The target was the fibrinogen C-terminal domain-containing protein of Adineta steineri.

Target sequence: MKRGDFTPQEDFYRTWLEYKRGFGDLQQQFWLGNDRLSMLSNQDLYQLRVDMEDFDGQKRFAQYYSFRVSSEQDKYRLSLGLYTKGDAGDSLTLHNGMQFSTKDQDNDLWSNSCAQTRNGAWWYNACRLSNLNGGYLRGNHPTIPATGMGWDTFRGAIYSLKTSEMKIRPVWFKP

Starting minibinder sequence: MKYIVVKLTDPDDEEIVYFFALKYNEEGVKKLEEYSEKYPNQKIVGEFDSLEELLKEFPDADQPPNDEDGWIVI

This is the structural model for those sequences.
């Protein structure tokens, strides 16, 4: 996943099938696809890094020891290792062990749809500390709370970030 | 740096296959080869000196962005 201040903006309020297959432009804004993500993350032991930037020029990151996404048979369930480093805080461990949900596939822990009410697609519980597939709302959005591209431990639940990038690397890789 | 093509086969359906174009240093390629020997659903099916040469043989390979620090954007 990669998001940024591009024109036109890519729509991330997508269906289960669109998140399964992937969408967007690999040079701009995209979701790789949950099938590809599952296949890639299960071939080895991968660490996860999330890079984020706000509209005030602050750049923060979060890094996790391991990252795996199940097949569609288990609804792309998140398996996340310990938070190892970063200055964005941990807004993803709460989502560990959750299935993926989209606007048309509700697999969360809530009786209502977190994906519909948070305007995104994620490993929702009931519902979120992060929402990186949320609306591109450009900073503060107090009138429509929790619907933006947010990382709560960085800028809170009513702030939509300028850029985000999710990336993986094998734990044995040495640059 | 080497450009490799990794073939991943779905463990539940052998007809579902993905090809990934990835970039690793020599040590990374050796580690990936060692790992692939243990996991029958993963195979290195090509090594190239450039992405251009890779795409001549694997024009439909998935190209997730990756950087010199080994991060693959997903």
């Amino acid at each position: 996943m990669k998001r940024g201040d591009f024109t036109p903006q890519e729509d991330f309020y997508r269906t289960w099938l669109e998140y399964k297959r992937g969408f967007g432009d690999l040079q701009q804004q995209f979701w790789l696809g949950n099938d590809r993500l599952s296949m890639l993350s299960n071939q080895d032991l991968y660490q996860l890094r999330v890079d984020m930037e706000d509209f005030d020029g602050q750049k923060r990151f979060a890094q996790y020891y391991s990252f795996r996404v199940s097949s569609e048979q288990d609804k792309y369930r998140l398996s996340l290792g310990l938070y190892t480093k970063g200055d964005a805080g941990d807004s993803l461990t709460l989502h560990n062990g959750m299935q993926f949900s989209t606007k048309d596939q509700d697999n969360d822990l809530w009786s209502n749809s977190c994906a519909q009410t948070r305007n995104g697609a994620w490993w929702y519980n009931a519902c979120r500390l992060s929402n990186l597939n949320g609306g591109y709302l450009r900073g503060n959005h107090p009138t429509i709370p929790a619907t933006g591209m947010g990382w709560d431990t960085f800028r809170g639940a009513i702030y939509s970030l300028k850029t985000s990038e999710m990336k993986i690397r094998p734990v044995w890789f040495k640059p | 740096m080497k450009y490799i093509v990794v073939k991943l086969t779905d463990p539940d359906d052998e007809e579902i296959v993905y090809f990934f174009a990835l970039k690793y240093n020599e040590e990374g390629v050796k580690k990936l080869e060692e790992y692939s020997e243990k996991y029958p659903n993963q195979k290195i099916v090509g090594e190239f000196d450039s992405l251009e040469e890779l795409l001549k043989e694997f024009p439909d390979a998935d190209q997730p962005p990756n950087d010199e620090d080994g991060w693959i954007v997903i």

Every structure and every effect on binding described here was predicted by computation, not measured.

With the starting design as the baseline, the first mutant combined L22I and D62S. The binder's Leu22 had no steady contact with the target, while its Asp62, in a loop, lay against target Arg36 and formed a salt bridge with it. Predicted binding was weaker, and the baseline was kept. Ile22 made no steady contact either, and Ser62 offered Arg36 only a hydrogen bond. Losing the charge pair was a likely cause, although the replacements were not separated.

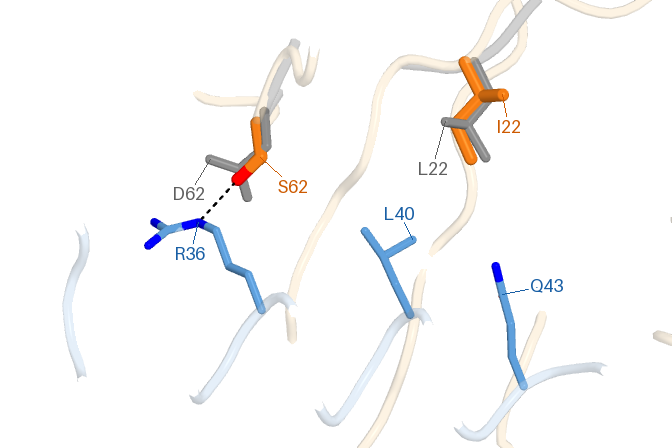
L22I and D62S near target Arg36, Leu40 and Gln43, with old side chains in gray, new ones in orange and target residues in blue. The close-ups each come from a single predicted structure, whose polar contacts are dashed; the text follows the consensus of the predictions, so the two can differ.

I74V shortened the binder's C-terminal residue. Ile74 formed backbone hydrogen bonds with target Met1, Leu32 and Met166, and rested against target Leu32, Leu37, Phe67, Met166 and Ile168. Predicted binding was about the same, so isoleucine stayed. Valine no longer reached Phe67 but preserved the other contacts, which apparently sufficed in this hydrophobic pocket.

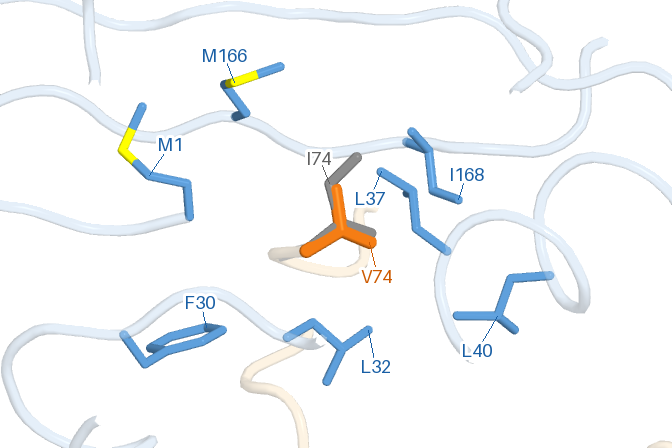
I74V among target residues including Leu32, Leu37, Met166 and Ile168.

The next mutant paired K31G with P64I. In the binder's first helix, Lys31 lay against target Trp172, and the loop residue Pro64 touched target Leu32. The result was a predicted loss, and neither replacement was kept. Gly31 and Ile64 only grazed those partners, though binder Tyr35 gained a hydrogen bond to the backbone of target Asp44. Besides reducing packing, both changes could have loosened the binder, since glycine tends to destabilize helices and proline stiffens loops.

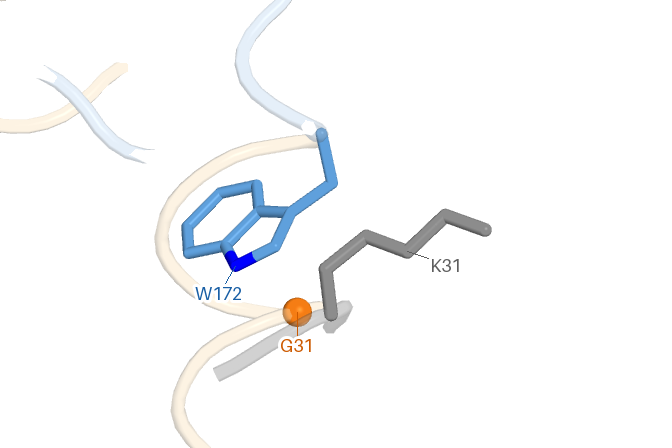
K31G beside target Trp172.

L32F placed an aromatic ring in the same helix, where the binder's Leu32 touched target Trp172. There was no clear change in predicted binding, and the baseline stood. Phe32 also lay against Trp172, and binder Trp71 picked up a contact with target Leu48. Either hydrophobic side chain seemed adequate here.

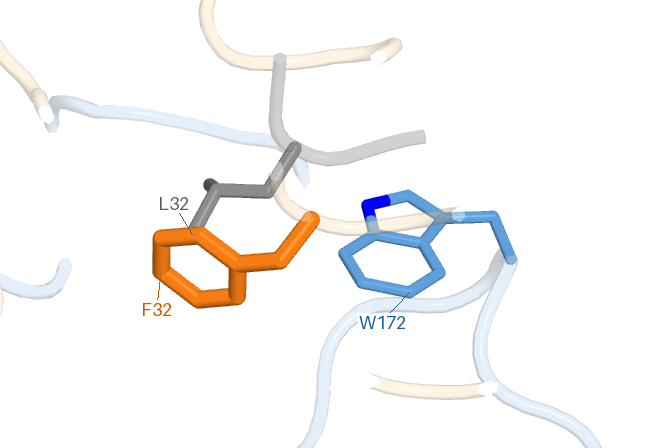
L32F beside target Trp172.

Y24V altered the binder's second strand, where Tyr24 rested on target Phe173. A large predicted loss followed, and tyrosine was retained. Val24 had no steady contact with the target. The short, branched side chain probably could not reach across the gap that the tyrosine ring had spanned, and it also lacked a hydroxyl for polar partners.

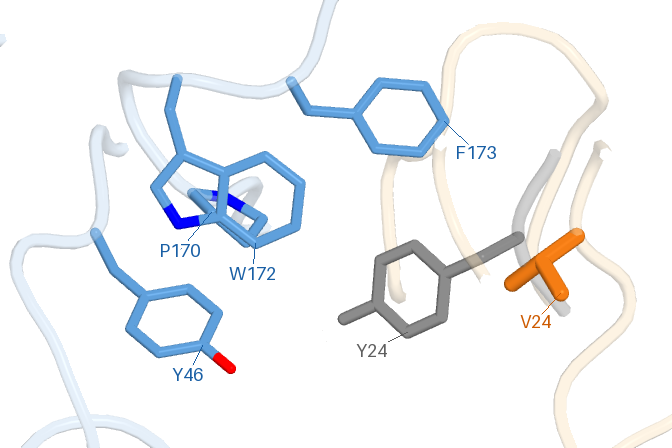
Y24V near target Tyr46, Pro170, Trp172 and Phe173.

I72N fell in the binder's C-terminal strand, at a residue whose backbone was hydrogen-bonded to that of target Ile168. Predicted binding weakened, so the mutant was set aside. The backbone pairing survived, and the binder even gained a salt bridge from Asp67 to target Lys167 and a contact from Trp71 to target Leu48. These contacts did not explain the loss. Asparagine may have been too polar for the surroundings, or less suited to a strand than isoleucine.

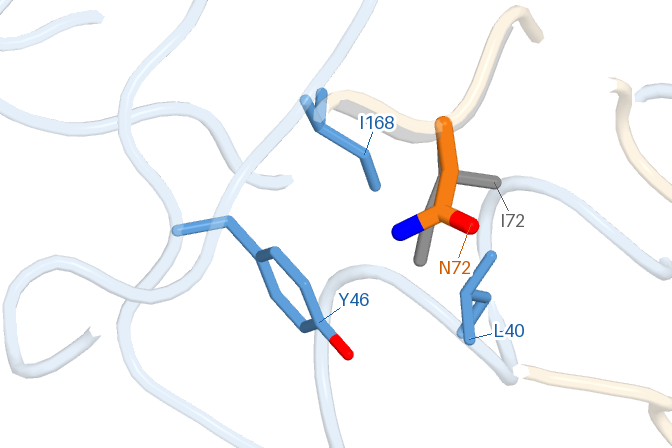
I72N near target Leu40, Tyr46 and Ile168.

D67W replaced an acidic binder loop residue that only brushed target Lys167. This gave a predicted loss, and the baseline was unchanged. Trp67 found no steady partner, and binder Leu32 lost touch with target Trp172. A negative charge near the lysine was probably more useful than a large ring with nothing to lie against.

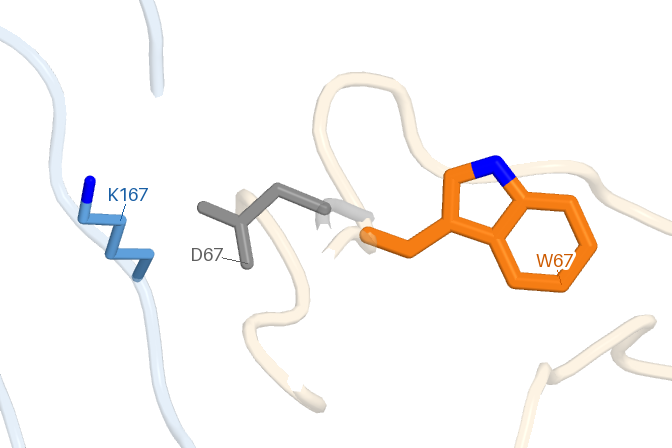
D67W near target Lys167.

In the same loop, P65D replaced a proline that nestled against target Leu26 and Phe30. Predicted binding was much weaker, and proline stayed. Asp65 left both partners and made only glancing contact with target Lys2. The hydrophobic patch likely suited a rigid, nonpolar ring far better than a carboxylate, which is costly to remove from water.

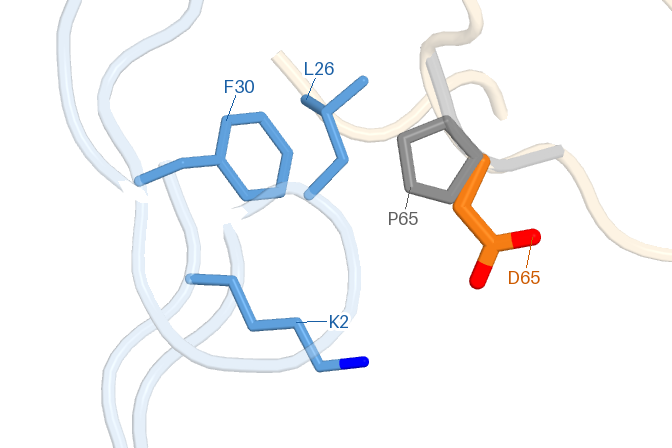
P65D with target Lys2, Leu26 and Phe30.

Another mutant combined L8G and G28Y. Leu8, in the binder's first strand, touched target Met39, Leu40 and Gln43, whereas Gly28, in the helix, had no steady contact. Predicted binding was essentially unchanged, and the pair was not adopted. Gly8 barely reached Met39, but Tyr28 settled against target Pro170 and Trp172. Binder Asp12, Phe20 and Asn25 gained contacts with target Ser71, Met39 and Phe173, respectively, while binder Tyr24 and Leu32 lost their aromatic partners. Gains and losses may have cancelled.

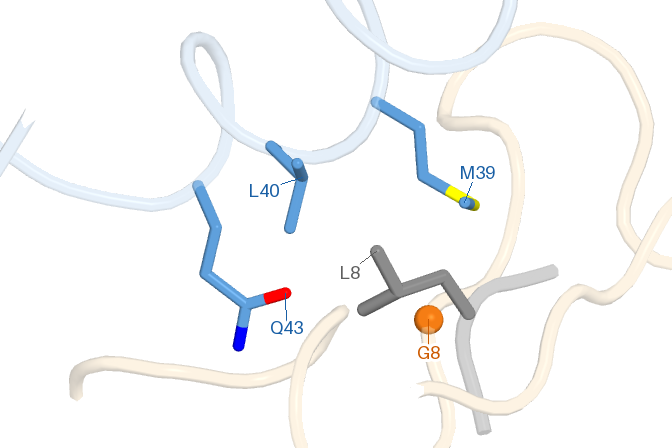
L8G near target Met39, Leu40 and Gln43.

G70D and V73I were made together in the binder's C-terminal strand. Gly70 lightly touched target Ile168, Arg169 and Phe173, and Val73 lay against target Phe30 and Glu165. The outcome was a predicted gain, and this mutant became the baseline. Asp70 rested on Phe173, while Ile73 kept Phe30 but not Glu165. Binder Tyr24 traded Phe173 for hydrogen bonds to target Gln43 and Asp44, binder Gln42 bonded to the Gln43 backbone, and binder Leu32 left target Trp172. The new polar contacts may have supplied the gain, which could not be assigned to either replacement alone.

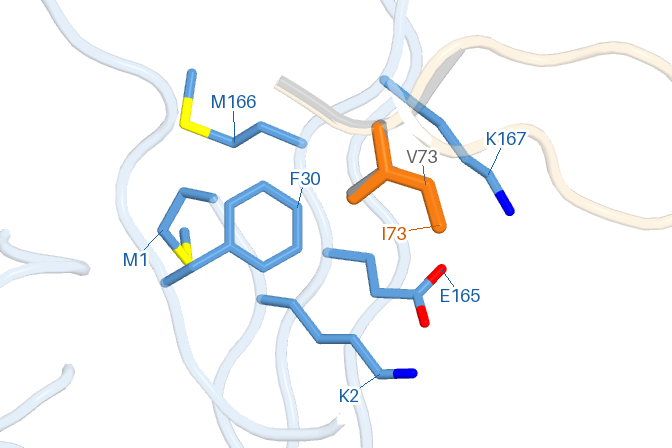
V73I near target residues including Phe30, Glu165 and Lys167.

On this baseline, L8Y was combined with Y18F. Binder Leu8 touched target Met39 and Gln43, and binder Tyr18 lay against target Arg36 and Met39. The predicted loss was large, and both replacements were dropped. The mutant could not be placed on the target with confidence, so no new contacts could be read. A bulky ring at position 8 might have crowded the target's helix, or the hydroxyl of Tyr18 might have been needed.

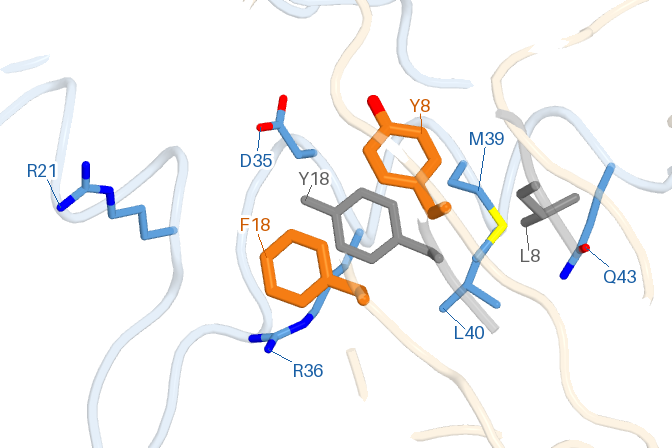
L8Y and Y18F near target residues including Arg36, Met39 and Gln43.

Y39N changed a binder loop residue that had no steady contact with the target. Predicted binding was stronger, and the replacement was carried forward. Asn39 made no steady contact either, although binder Leu22 now touched target Gln43. The effect was presumably indirect, perhaps through a loop conformation that seated the neighboring structure better.

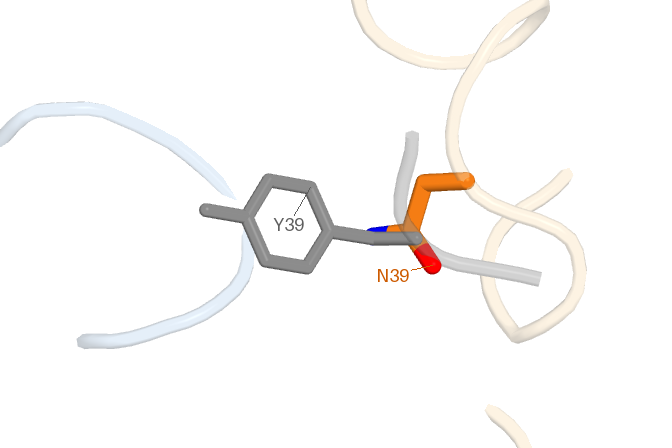
Y39N, with no target residue close enough to be drawn.

I74V was then made on the updated baseline, where binder Ile74 still had the same backbone bonds and hydrophobic neighbors, including target Phe67. Predicted binding hardly moved, and isoleucine was kept. As before, valine gave up only the Phe67 contact, supporting the inference that the pocket tolerated a slightly smaller side chain.

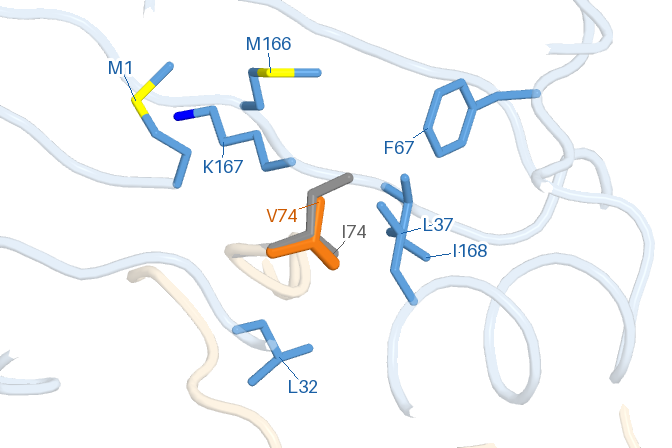
I74V among target residues including Leu37, Phe67, Met166 and Ile168.

The following mutant joined L22Q to I73V, which restored the original valine. Binder Leu22 lay against target Gln43, and binder Ile73 against target Phe30. Predicted binding fell sharply, leaving the baseline in place. Gln22 formed a hydrogen bond to Gln43, and Val73 touched Phe30 and Glu165, but binder Tyr24 lost its hydrogen bonds to Gln43 and Asp44. Glutamine may have competed with Tyr24, or valine may have undone the earlier rearrangement. Either way, the new hydrogen bond did not appear to compensate.

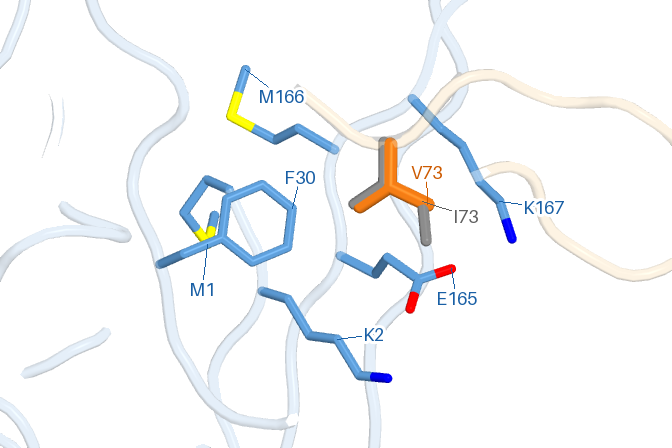
I73V near target residues including Phe30, Glu165 and Lys167.

D62E lengthened the binder side chain that lay against target Arg36 and formed a salt bridge with it. This brought a predicted gain, and the mutant became the baseline. Glu62 kept the salt bridge without the close packing. Binder Pro65 gained contact with target Leu32, and binder Asp12 bonded to the backbone of target Gln73, although binder Asp10 came near the like charge of target Asp35. Together with the serine mutant, this suggested that negative charge mattered here and that extra reach let the loop sit more comfortably.

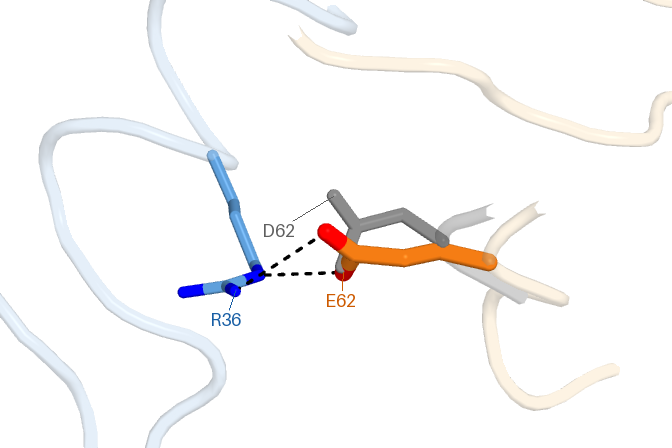
D62E beside target Arg36.

V17S altered a residue in the binder's second strand that had no steady target contact. Predicted binding remained similar, so valine was retained. Ser17 likewise found no partner. Binder Lys31 touched target Trp172, and binder Asp10 moved away from target Asp35, but these shifts apparently counted for little.

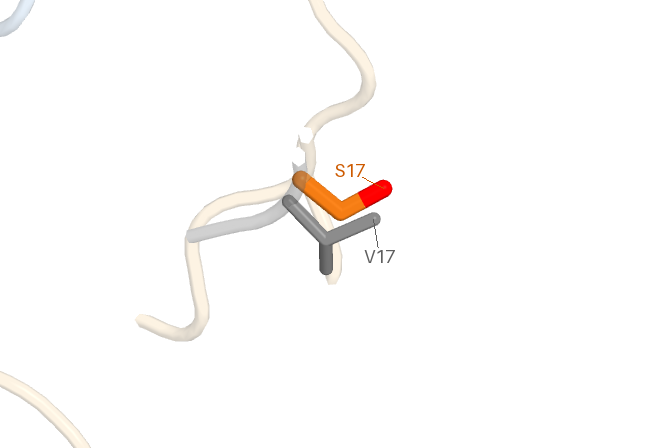
V17S, with no target residue near enough to be shown.

N25S was paired with L32I. The binder's loop residue Asn25 touched target Trp172, and its helical Leu32 now lay against target Asp44. Predicted binding was far weaker, and the mutant was discarded. Ser25 kept Trp172 and added a hydrogen bond to Asp44, while Ile32 touched target Gln43 instead. Binder Val6, Leu8 and Asp10 gained contacts with target Met39, Asp35 and Lys20, respectively, but Leu8 left Gln43, and binder Asp12 lost its hydrogen bonds to target Ser71 and Gln73. Such distant changes suggested that the whole binder had shifted. Isoleucine, which branches near the backbone, may have disturbed the helix, though neither replacement was tested alone.

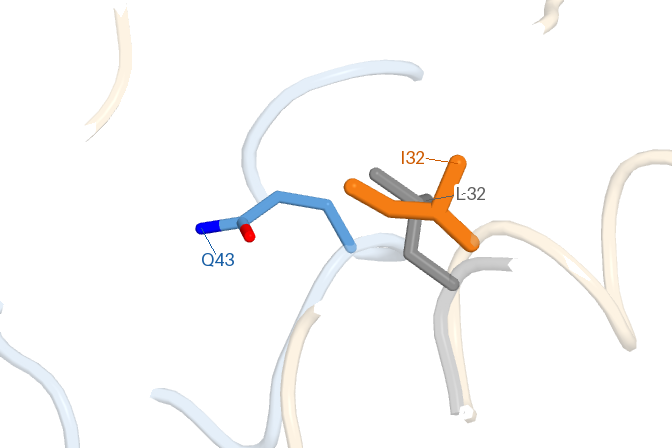
L32I near target Gln43, with the old binder laid onto the new pose.

The best design carried Y39N, D62E, G70D and V73I. Its modelled interface was confident, and its predicted binding was much stronger than that of the starting design.

Final sequence: MKYIVVKLTDPDDEEIVYFFALKYNEEGVKKLEEYSEKNPNQKIVGEFDSLEELLKEFPDAEQPPNDEDDWIII

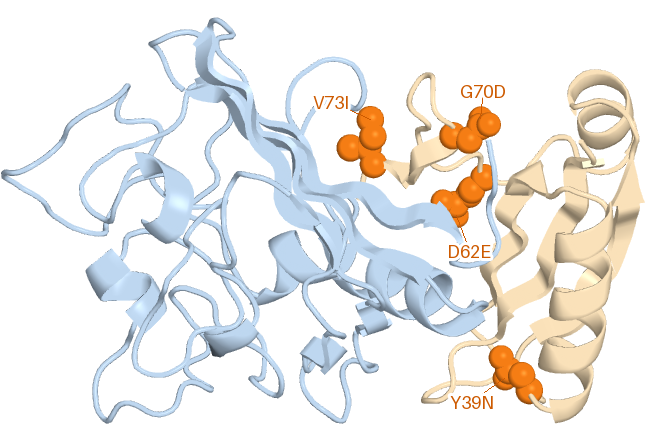
The final complex, with the target in pale blue, the binder in pale orange and side chains that differ from the start as orange spheres.

Overall, the predictions favored a binder whose C-terminal strand paired with the target backbone at Met166 and Ile168. Binder Trp71, never varied, lay among target Gln47, Arg49, Gln63 and Lys167 through Arg169. Isoleucine was preferred to asparagine at binder position 72, Asp70 and Ile73 were favored as a pair, and either isoleucine or valine suited the pocket at position 74. The preceding loop did best with Pro65 against target Phe30, an acid at position 62 for target Arg36, preferably glutamate, and Asp67 near target Lys167.

Across the rest of the interface, the favored arrangement placed binder Leu8, Tyr18, Phe20 and Leu22 against the target helix from Arg36 to Gln43, with binder Tyr24 hydrogen-bonded to Gln43 and Asp44. Asparagine was better than tyrosine at binder position 39, despite making no steady contact. The predictions argued most clearly against shortening Tyr24 to valine, putting an acid at position 65 or placing a bulky ring at position 67, and they disfavored several mutants that gained a polar contact while disturbing established ones.